# Nanobody variants against a RelE/ParE family toxin

The nanobody covers a surface where the target's N-terminal strand lies beside two helices. The strand offers backbone for hydrogen bonding, while the helices present alanines and larger nonpolar side chains bordered by charged ones. The target is a bacterial RelE/ParE family toxin from a type II toxin-antitoxin system.

Target sequence: MKVTLHPAAEQDVHEAAAFYEREGSPIVAARFVAEFKRLAALLLEHPDIGSPRSNGQRGFAMSVFPYTVVYRVIADEVRILVVKHDSKRPGFGGRRA

Starting nanobody (VHH): QVQLVESGGGLVQPGGSLRLSCAASGFTFSDYAMTWVRQAPGKGPEWIAAIFDDGSINRTDSTKGRFTISRDNAKNTLYLQMTSLKPEDTALYYCAKLQWEGFEVSPDYRGPGTQVTVSS

The predicted pose of the binder on its target:
Amino acid sequence: MKVTLHPAAEQDVHEAAAFYEREGSPIVAARFVAEFKRLAALLLEHPDIGSPRSNGQRGFAMSVFPYTVVYRVIADEVRILVVKHDSKRPGFGGRRA
Amino acid sequence: QVQLVESGGGLVQPGGSLRLSCAASGFTFSDYAMTWVRQAPGKGPEWIAAIFDDGSINRTDSTKGRFTISRDNAKNTLYLQMTSLKPEDTALYYCAKLQWEGFEVSPDYRGPGTQVTVSS
Repeated sequence: MKVTLHPAAEQDVHEAAAFYEREGSPIVAARFVAEFKRLAALLLEHPDIGSPRSNGQRGFAMSVFPYTVVYRVIADEVRILVVKHDSKRPGFGGRRA
Repeated sequence: QVQLVESGGGLVQPGGSLRLSCAASGFTFSDYAMTWVRQAPGKGPEWIAAIFDDGSINRTDSTKGRFTISRDNAKNTLYLQMTSLKPEDTALYYCAKLQWEGFEVSPDYRGPGTQVTVSS
């Protein structure tokens, strides 16, 4: 089992970290990245922890930040497709695979 | 060369306690998240807990309150304190090192394990 990111999801993480650095501090941005990595490791160990969504995807909300991670389990891989702020439209990034 | 060597297993009666250790070498231990996993005979591996470089912990709900993961970075050692042991806890217990490449994570290396047997 491994956890991978769609290239657009990797960009989502970079954009979120940049937002927190700009609107908060480098410390807050580092906290966001650390919490994301903790969540990725959780998904590695518990791929089914997220709530089912349409199209075979699952969603899992971050506990400290108002972000949701959308992912899919394919064989022995958890592929993170979207990392979005909870204010984004429900279908944001829905065509990613 | 990465090495992980578990110890502290053995035979224990139900309700007993054990502390498992995982001695690490060949990498900068304090930089990596570490995990405990168990595997009972004829079953697949079951993840128990992870401890990150900043001390934060993820753990399985099924052992919540009975098993405590910790680390001592000065000694390059990972621990699992087990209490109130039950026969269903009988398994080979091993530690593993997680590897990040950017934001992607996979298990990198595991130890040979230490046997825990809980029996009357």

Numbering runs sequentially along each chain, without an antibody scheme. Every structure here is computed, and every effect on binding is a judgment of the predicted interface rather than a measurement.

In the starting design, the binder's CDR3 follows the strand, with E104 and V105 hydrogen bonding to the backbone of target L5 and V3, respectively. Binder F103 lodges among target L5, E10, V13, H14, F36 and K37. Binder W100 from CDR3, F52 and N58 from CDR2, and framework W47 line the target from K37 to H46. Each variant makes one swap in the incumbent, the best design so far, and is compared with it.

## 1. F52S

Swapping F52 for serine in CDR2 gives a variant that scores far below the starting design. The phenylalanine rests against target R38 and A41, where a flat ring can cover the alanine methyl and the arginine's hydrocarbon stem. The variant cannot be placed with confidence, but losing that cover is a likely cause.

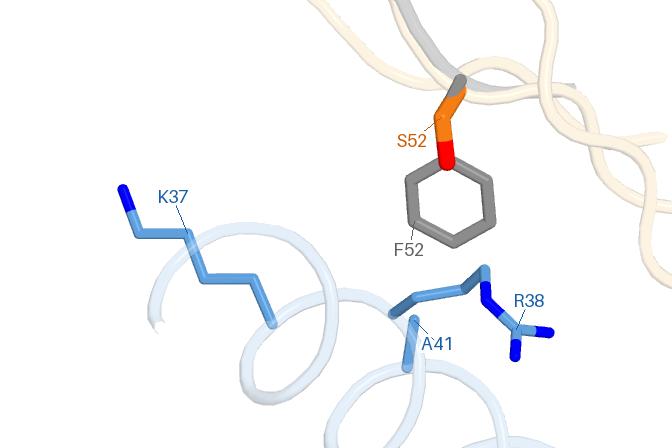
F52S, laid onto the earlier design's pose, with the old side chain in gray, the new one in orange and target K37, R38 and A41 in blue. Each close-up shows one of several predicted models, with close polar atoms joined by dashes; only those that persist from model to model count as bonds in the text.

## 2. E104Y

With E104Y in CDR3, the nanobody is predicted to bind much more weakly. The glutamate lies against target T4 and hydrogen bonds to the backbone of L5. No reliable pose emerges with tyrosine, whose rigid ring may not fit this close approach to the strand.

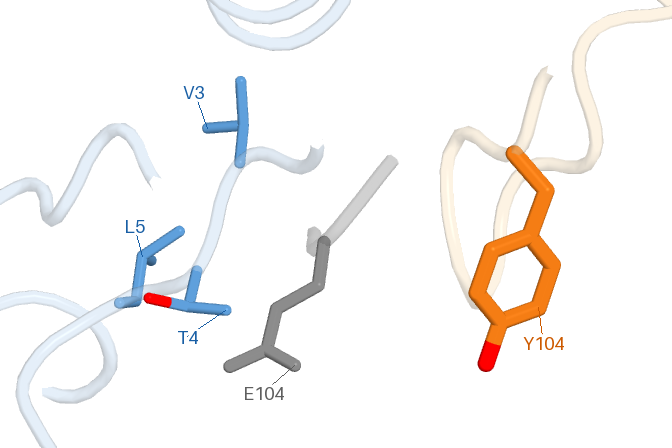
E104Y, overlaid on the earlier design's pose, beside target V3, T4 and L5.

## 3. E104R

E104R also makes a far poorer predicted binder. Arginine is flexible and polar, but it is longer than glutamate and opposite in charge, and its placement near target T4 and L5 is uncertain. Taken with tyrosine, it suggests that this site favors glutamate's size, its charge or both.

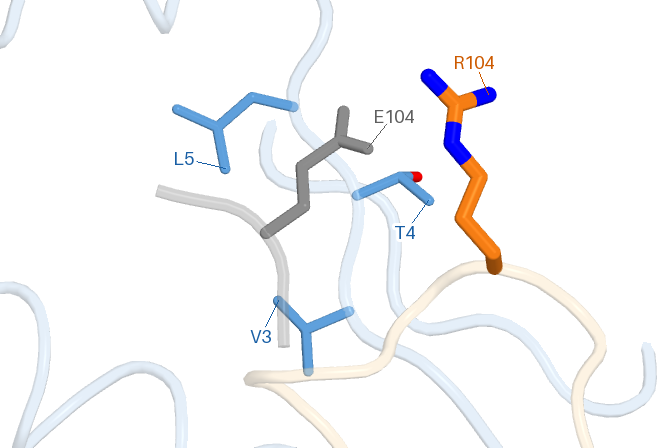
E104R, set on the earlier design's pose, with target V3, T4 and L5.

## 4. S56P

The CDR2 swap S56P is computed to be strongly unfavorable. The serine only grazes target R38, so the direct contact hardly explains so large an effect, and the variant has no dependable pose. Proline restricts the backbone and removes an amide hydrogen, which could distort the loop that carries binder F52 and N58.

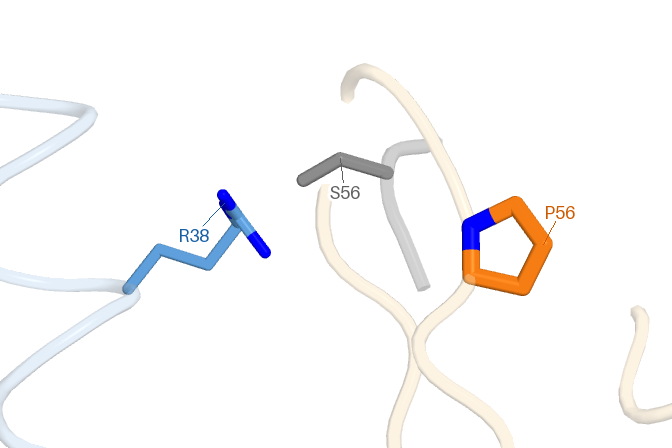
S56P, placed on the earlier design's pose, near target R38.

## 5. V105I

Predicted affinity is lower with V105I in CDR3. The valine pairs its backbone with target V3 and fits its side chain among V3, A40 and L44, where strand meets helix. Isoleucine adds just one carbon, which may crowd that space, although the modelled complex is too uncertain to show it.

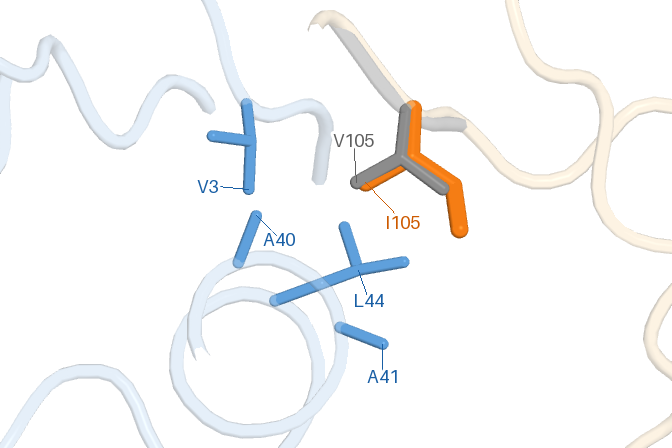
V105I among target V3, A40, A41 and L44.

## 6. S106I

S106I, at the next CDR3 position, scores below the incumbent. The serine sits against target K2, and the isoleucine variant yields no trustworthy pose. A nonpolar side chain that branches next to the backbone may be an awkward neighbor for this lysine.

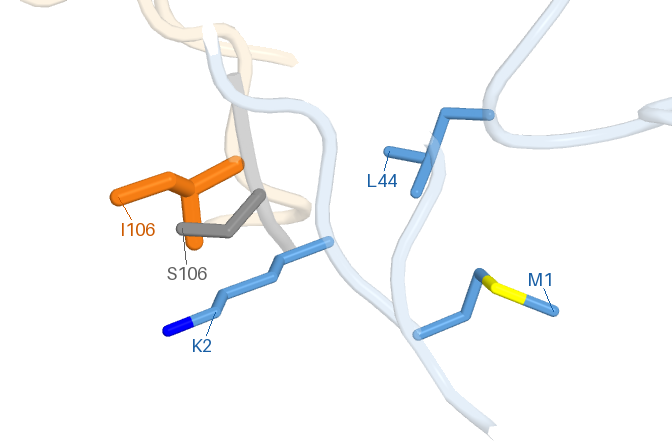
S106I with target M1, K2 and L44.

## 7. S106Y

The S106Y variant is predicted to bind more tightly and becomes the incumbent. Tyrosine contacts target K2, as serine does, so the partner is unchanged. Its ring plausibly gives the lysine's long chain a broader surface to lie on, while keeping a hydroxyl and avoiding isoleucine's early branch.

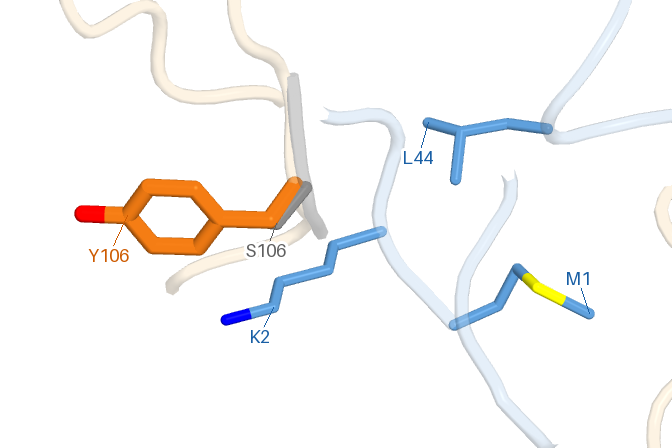
S106Y beside target M1, K2 and L44.

## 8. F52Y

Adding a hydroxyl through F52Y lowers predicted affinity sharply. The incumbent's phenylalanine lies on target R38 and A41, and with tyrosine there is no convincing arrangement of the complex. The tip of the ring may have no room for another atom, or no partner for a buried polar group.

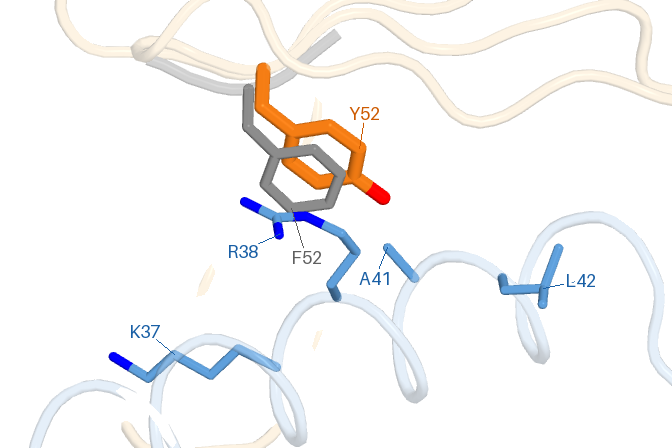
F52Y facing target K37, R38, A41 and L42.

## 9. V105L

V105L produces a much poorer predicted binder. Whether any of valine's contacts with target V3, A40 and L44 survive is unclear, because the variant's pose is unreliable. Leucine is larger and branches farther from the backbone, so the result suggests that shape matters here beyond simple hydrophobicity.

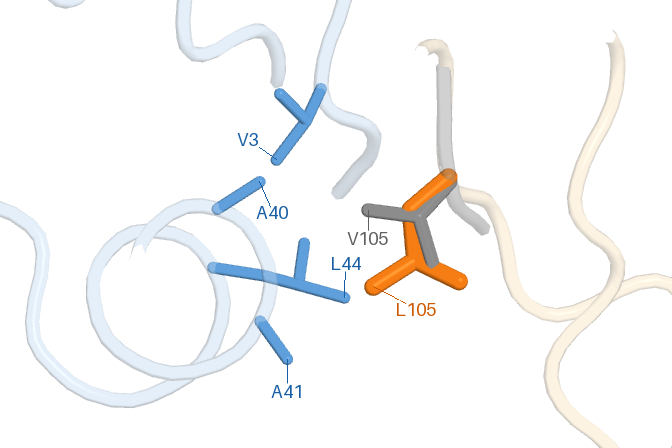
V105L with target V3, A40, A41 and L44.

## 10. P107I

P107I in CDR3 scores above the incumbent and is carried forward with S106Y. The proline, which leans on target L44 in the starting design, only brushes M1 once Y106 is present. Isoleucine makes similarly faint contact with L44, so the contacts do not explain the gain. Releasing proline's backbone constraint may help the loop settle along the strand.

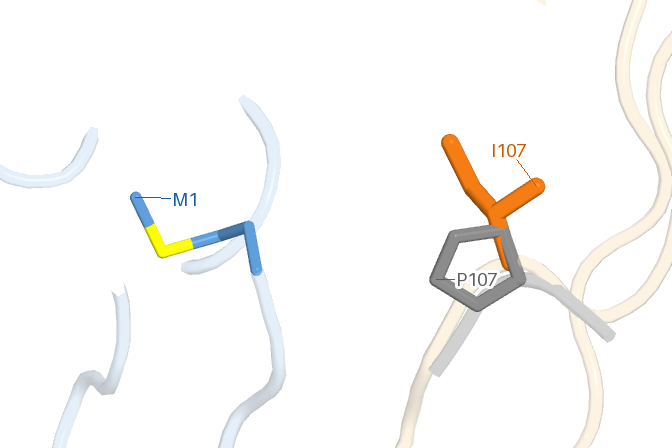
P107I near target M1.

## 11. Y106R

The swap Y106R is computed to be unfavorable, and tyrosine stays. Both side chains lie against target K2, but arginine brings a positive charge to the lysine and gives up the aromatic ring. Either difference could account for the decline even though the contact persists.

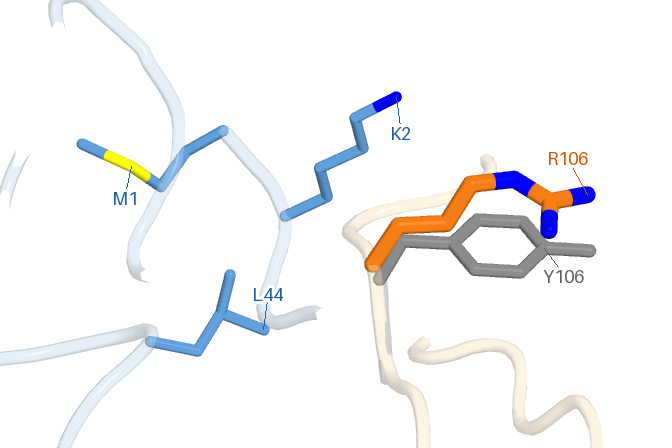
Y106R alongside target M1, K2 and L44.

## 12. R59H

R59H in CDR2 leaves predicted affinity about the same and is not adopted. Neither arginine nor histidine keeps a consistent contact with the target, which fits the neutral result. Elsewhere, binder W100 picks up a contact with target A40, without evident benefit.

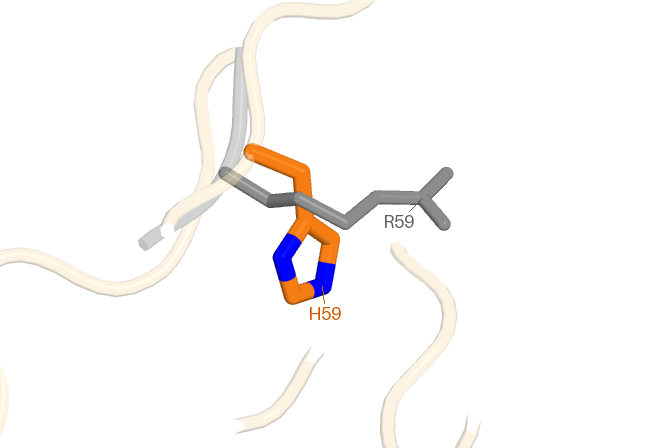
R59H, with no target residue close enough to be drawn.

## 13. N58S

Shortening the CDR2 side chain with N58S gives a variant predicted to bind far more weakly. Asparagine hydrogen bonds to the backbone of target R38, whereas serine loses that bond and merely skims L42. Serine is polar too, but it probably lacks the reach to tie CDR2 to the helix.

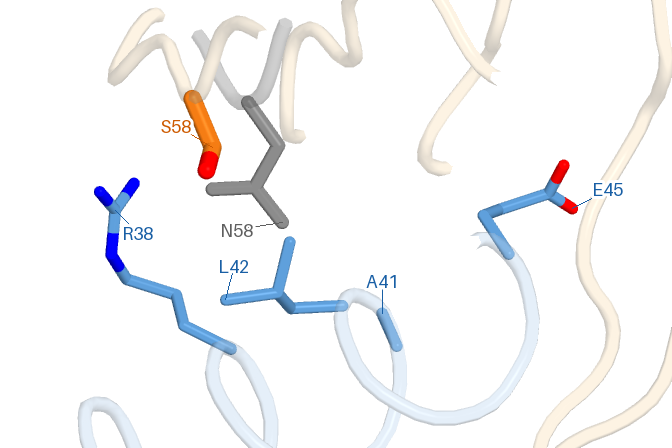
N58S with target R38, A41, L42 and E45.

## 14. V105I

V105I, now made alongside Y106 and I107, scores far below the incumbent. Isoleucine keeps the backbone hydrogen bond to target V3 and the packing against V3 and L44, but it meets A41 in place of A40. Binder W100 gains a contact with A40. The shift suggests that the larger side chain cannot sit where valine does, consistent with the earlier isoleucine and leucine variants.

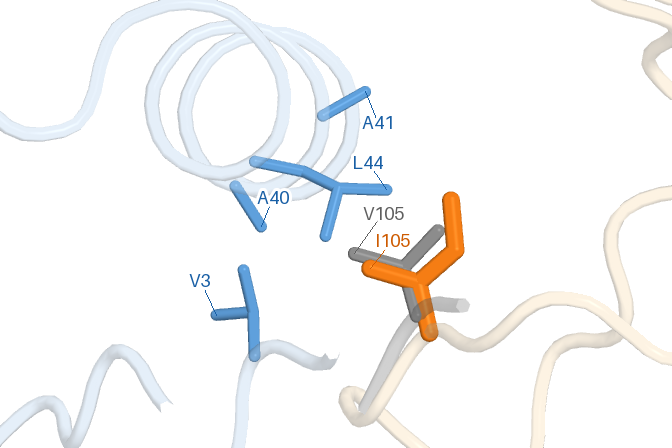
V105I next to target V3, A40, A41 and L44.

## 15. N58K

Predicted affinity is much lower with N58K. The incumbent's hydrogen bond to the backbone of target R38 has no identifiable replacement, as the variant cannot be positioned reliably. Lysine may overshoot the site, and it brings positive charge near that arginine. Together with serine, it points to a preference for asparagine's length and neutral amide.

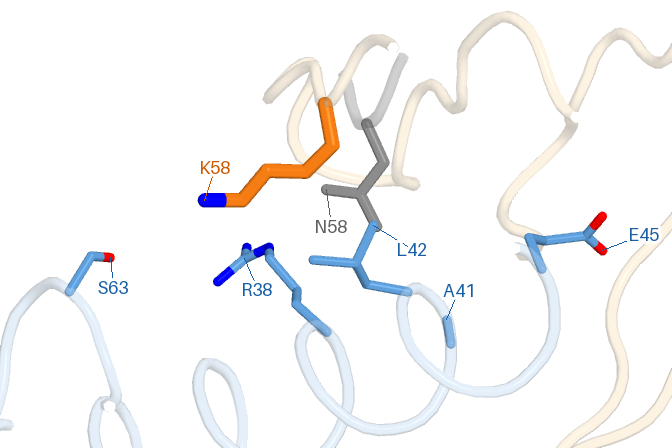
N58K with target R38, A41, L42, E45 and S63.

## 16. F52W

Enlarging the ring with F52W is computed to be highly unfavorable. Phenylalanine covers target R38 and A41, while the tryptophan variant's binding geometry remains unresolved. Since serine, tyrosine and tryptophan all fall well short, the site appears to need a nonpolar ring of closely matched size.

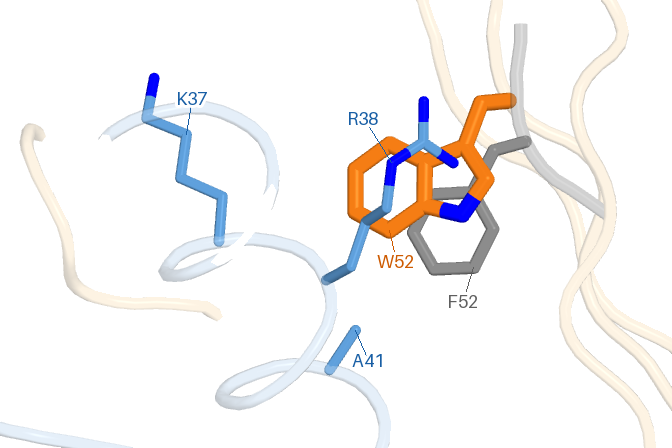
F52W opposite target K37, R38 and A41.

## 17. W100F

W100F in CDR3 makes a better predicted binder and is kept. Tryptophan contacts target K37 and A41, and phenylalanine retains only K37, so added contact at this position is not the explanation. The smaller ring may still cover the lysine's hydrocarbon chain while leaving CDR2 more room at the helix.

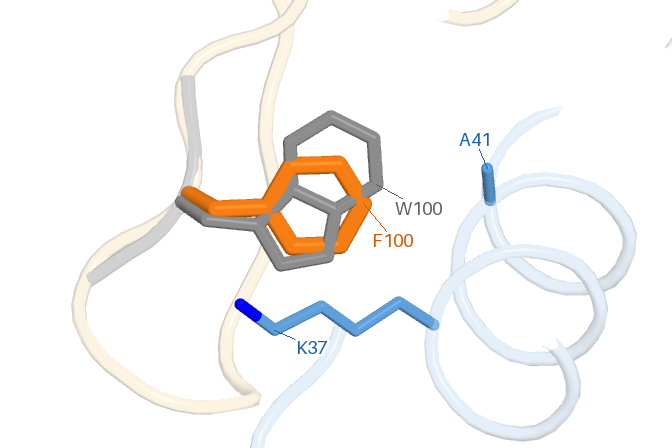
W100F beside target K37 and A41.

## The best design and what the target favors

The best design combines S106Y, P107I and W100F. It scores far above the starting nanobody, and its interface is predicted with moderate confidence.

Final sequence: QVQLVESGGGLVQPGGSLRLSCAASGFTFSDYAMTWVRQAPGKGPEWIAAIFDDGSINRTDSTKGRFTISRDNAKNTLYLQMTSLKPEDTALYYCAKLQFEGFEVYIDYRGPGTQVTVSS

In this complex, CDR2 gathers around target R38, with hydrogen bonds from binder S56, N58 and the backbone of I57. Binder W47 lies against target L42 and E45. Binder E104 still contacts target T4, though its hydrogen bond to L5 is no longer evident.

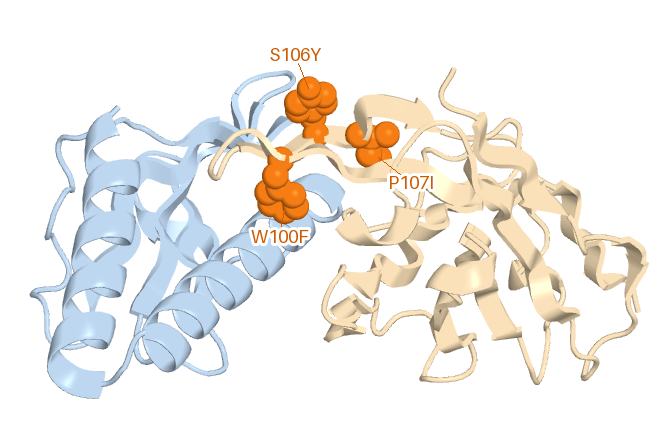
The whole final complex, with the target in pale blue, the binder in pale orange and the side chains changed by W100F, S106Y and P107I as orange spheres.

Along the target's strand, the predictions favor a closely fitted CDR3. Binder position 105 suits valine, which pairs with the backbone of target V3 and nestles against A40 and L44. Glutamate is preferred at 104, against target T4, and tyrosine is the best residue tried at 106, against K2. Binder F103 bridges the strand and both helices and looks central, although no variant tests it. Isoleucine is favored over proline at 107 despite making little contact.

On the helix bearing target K37, R38 and A41, the predictions favor phenylalanine at binder positions 52 and 100, presumably because a compact ring suits the nonpolar parts of these side chains. They also favor asparagine at 58, which reaches the backbone of R38.

The same predictions argue against larger aliphatic residues at binder position 105, tyrosine or arginine at 104, and isoleucine or arginine at 106. In CDR2, they disfavor proline at 56, serine or lysine at 58, and removing, enlarging or hydroxylating the ring at 52. At 52 and 105, even a single added carbon or oxygen lowers predicted affinity, so matching the shape of each site appears to matter more than adding bulk.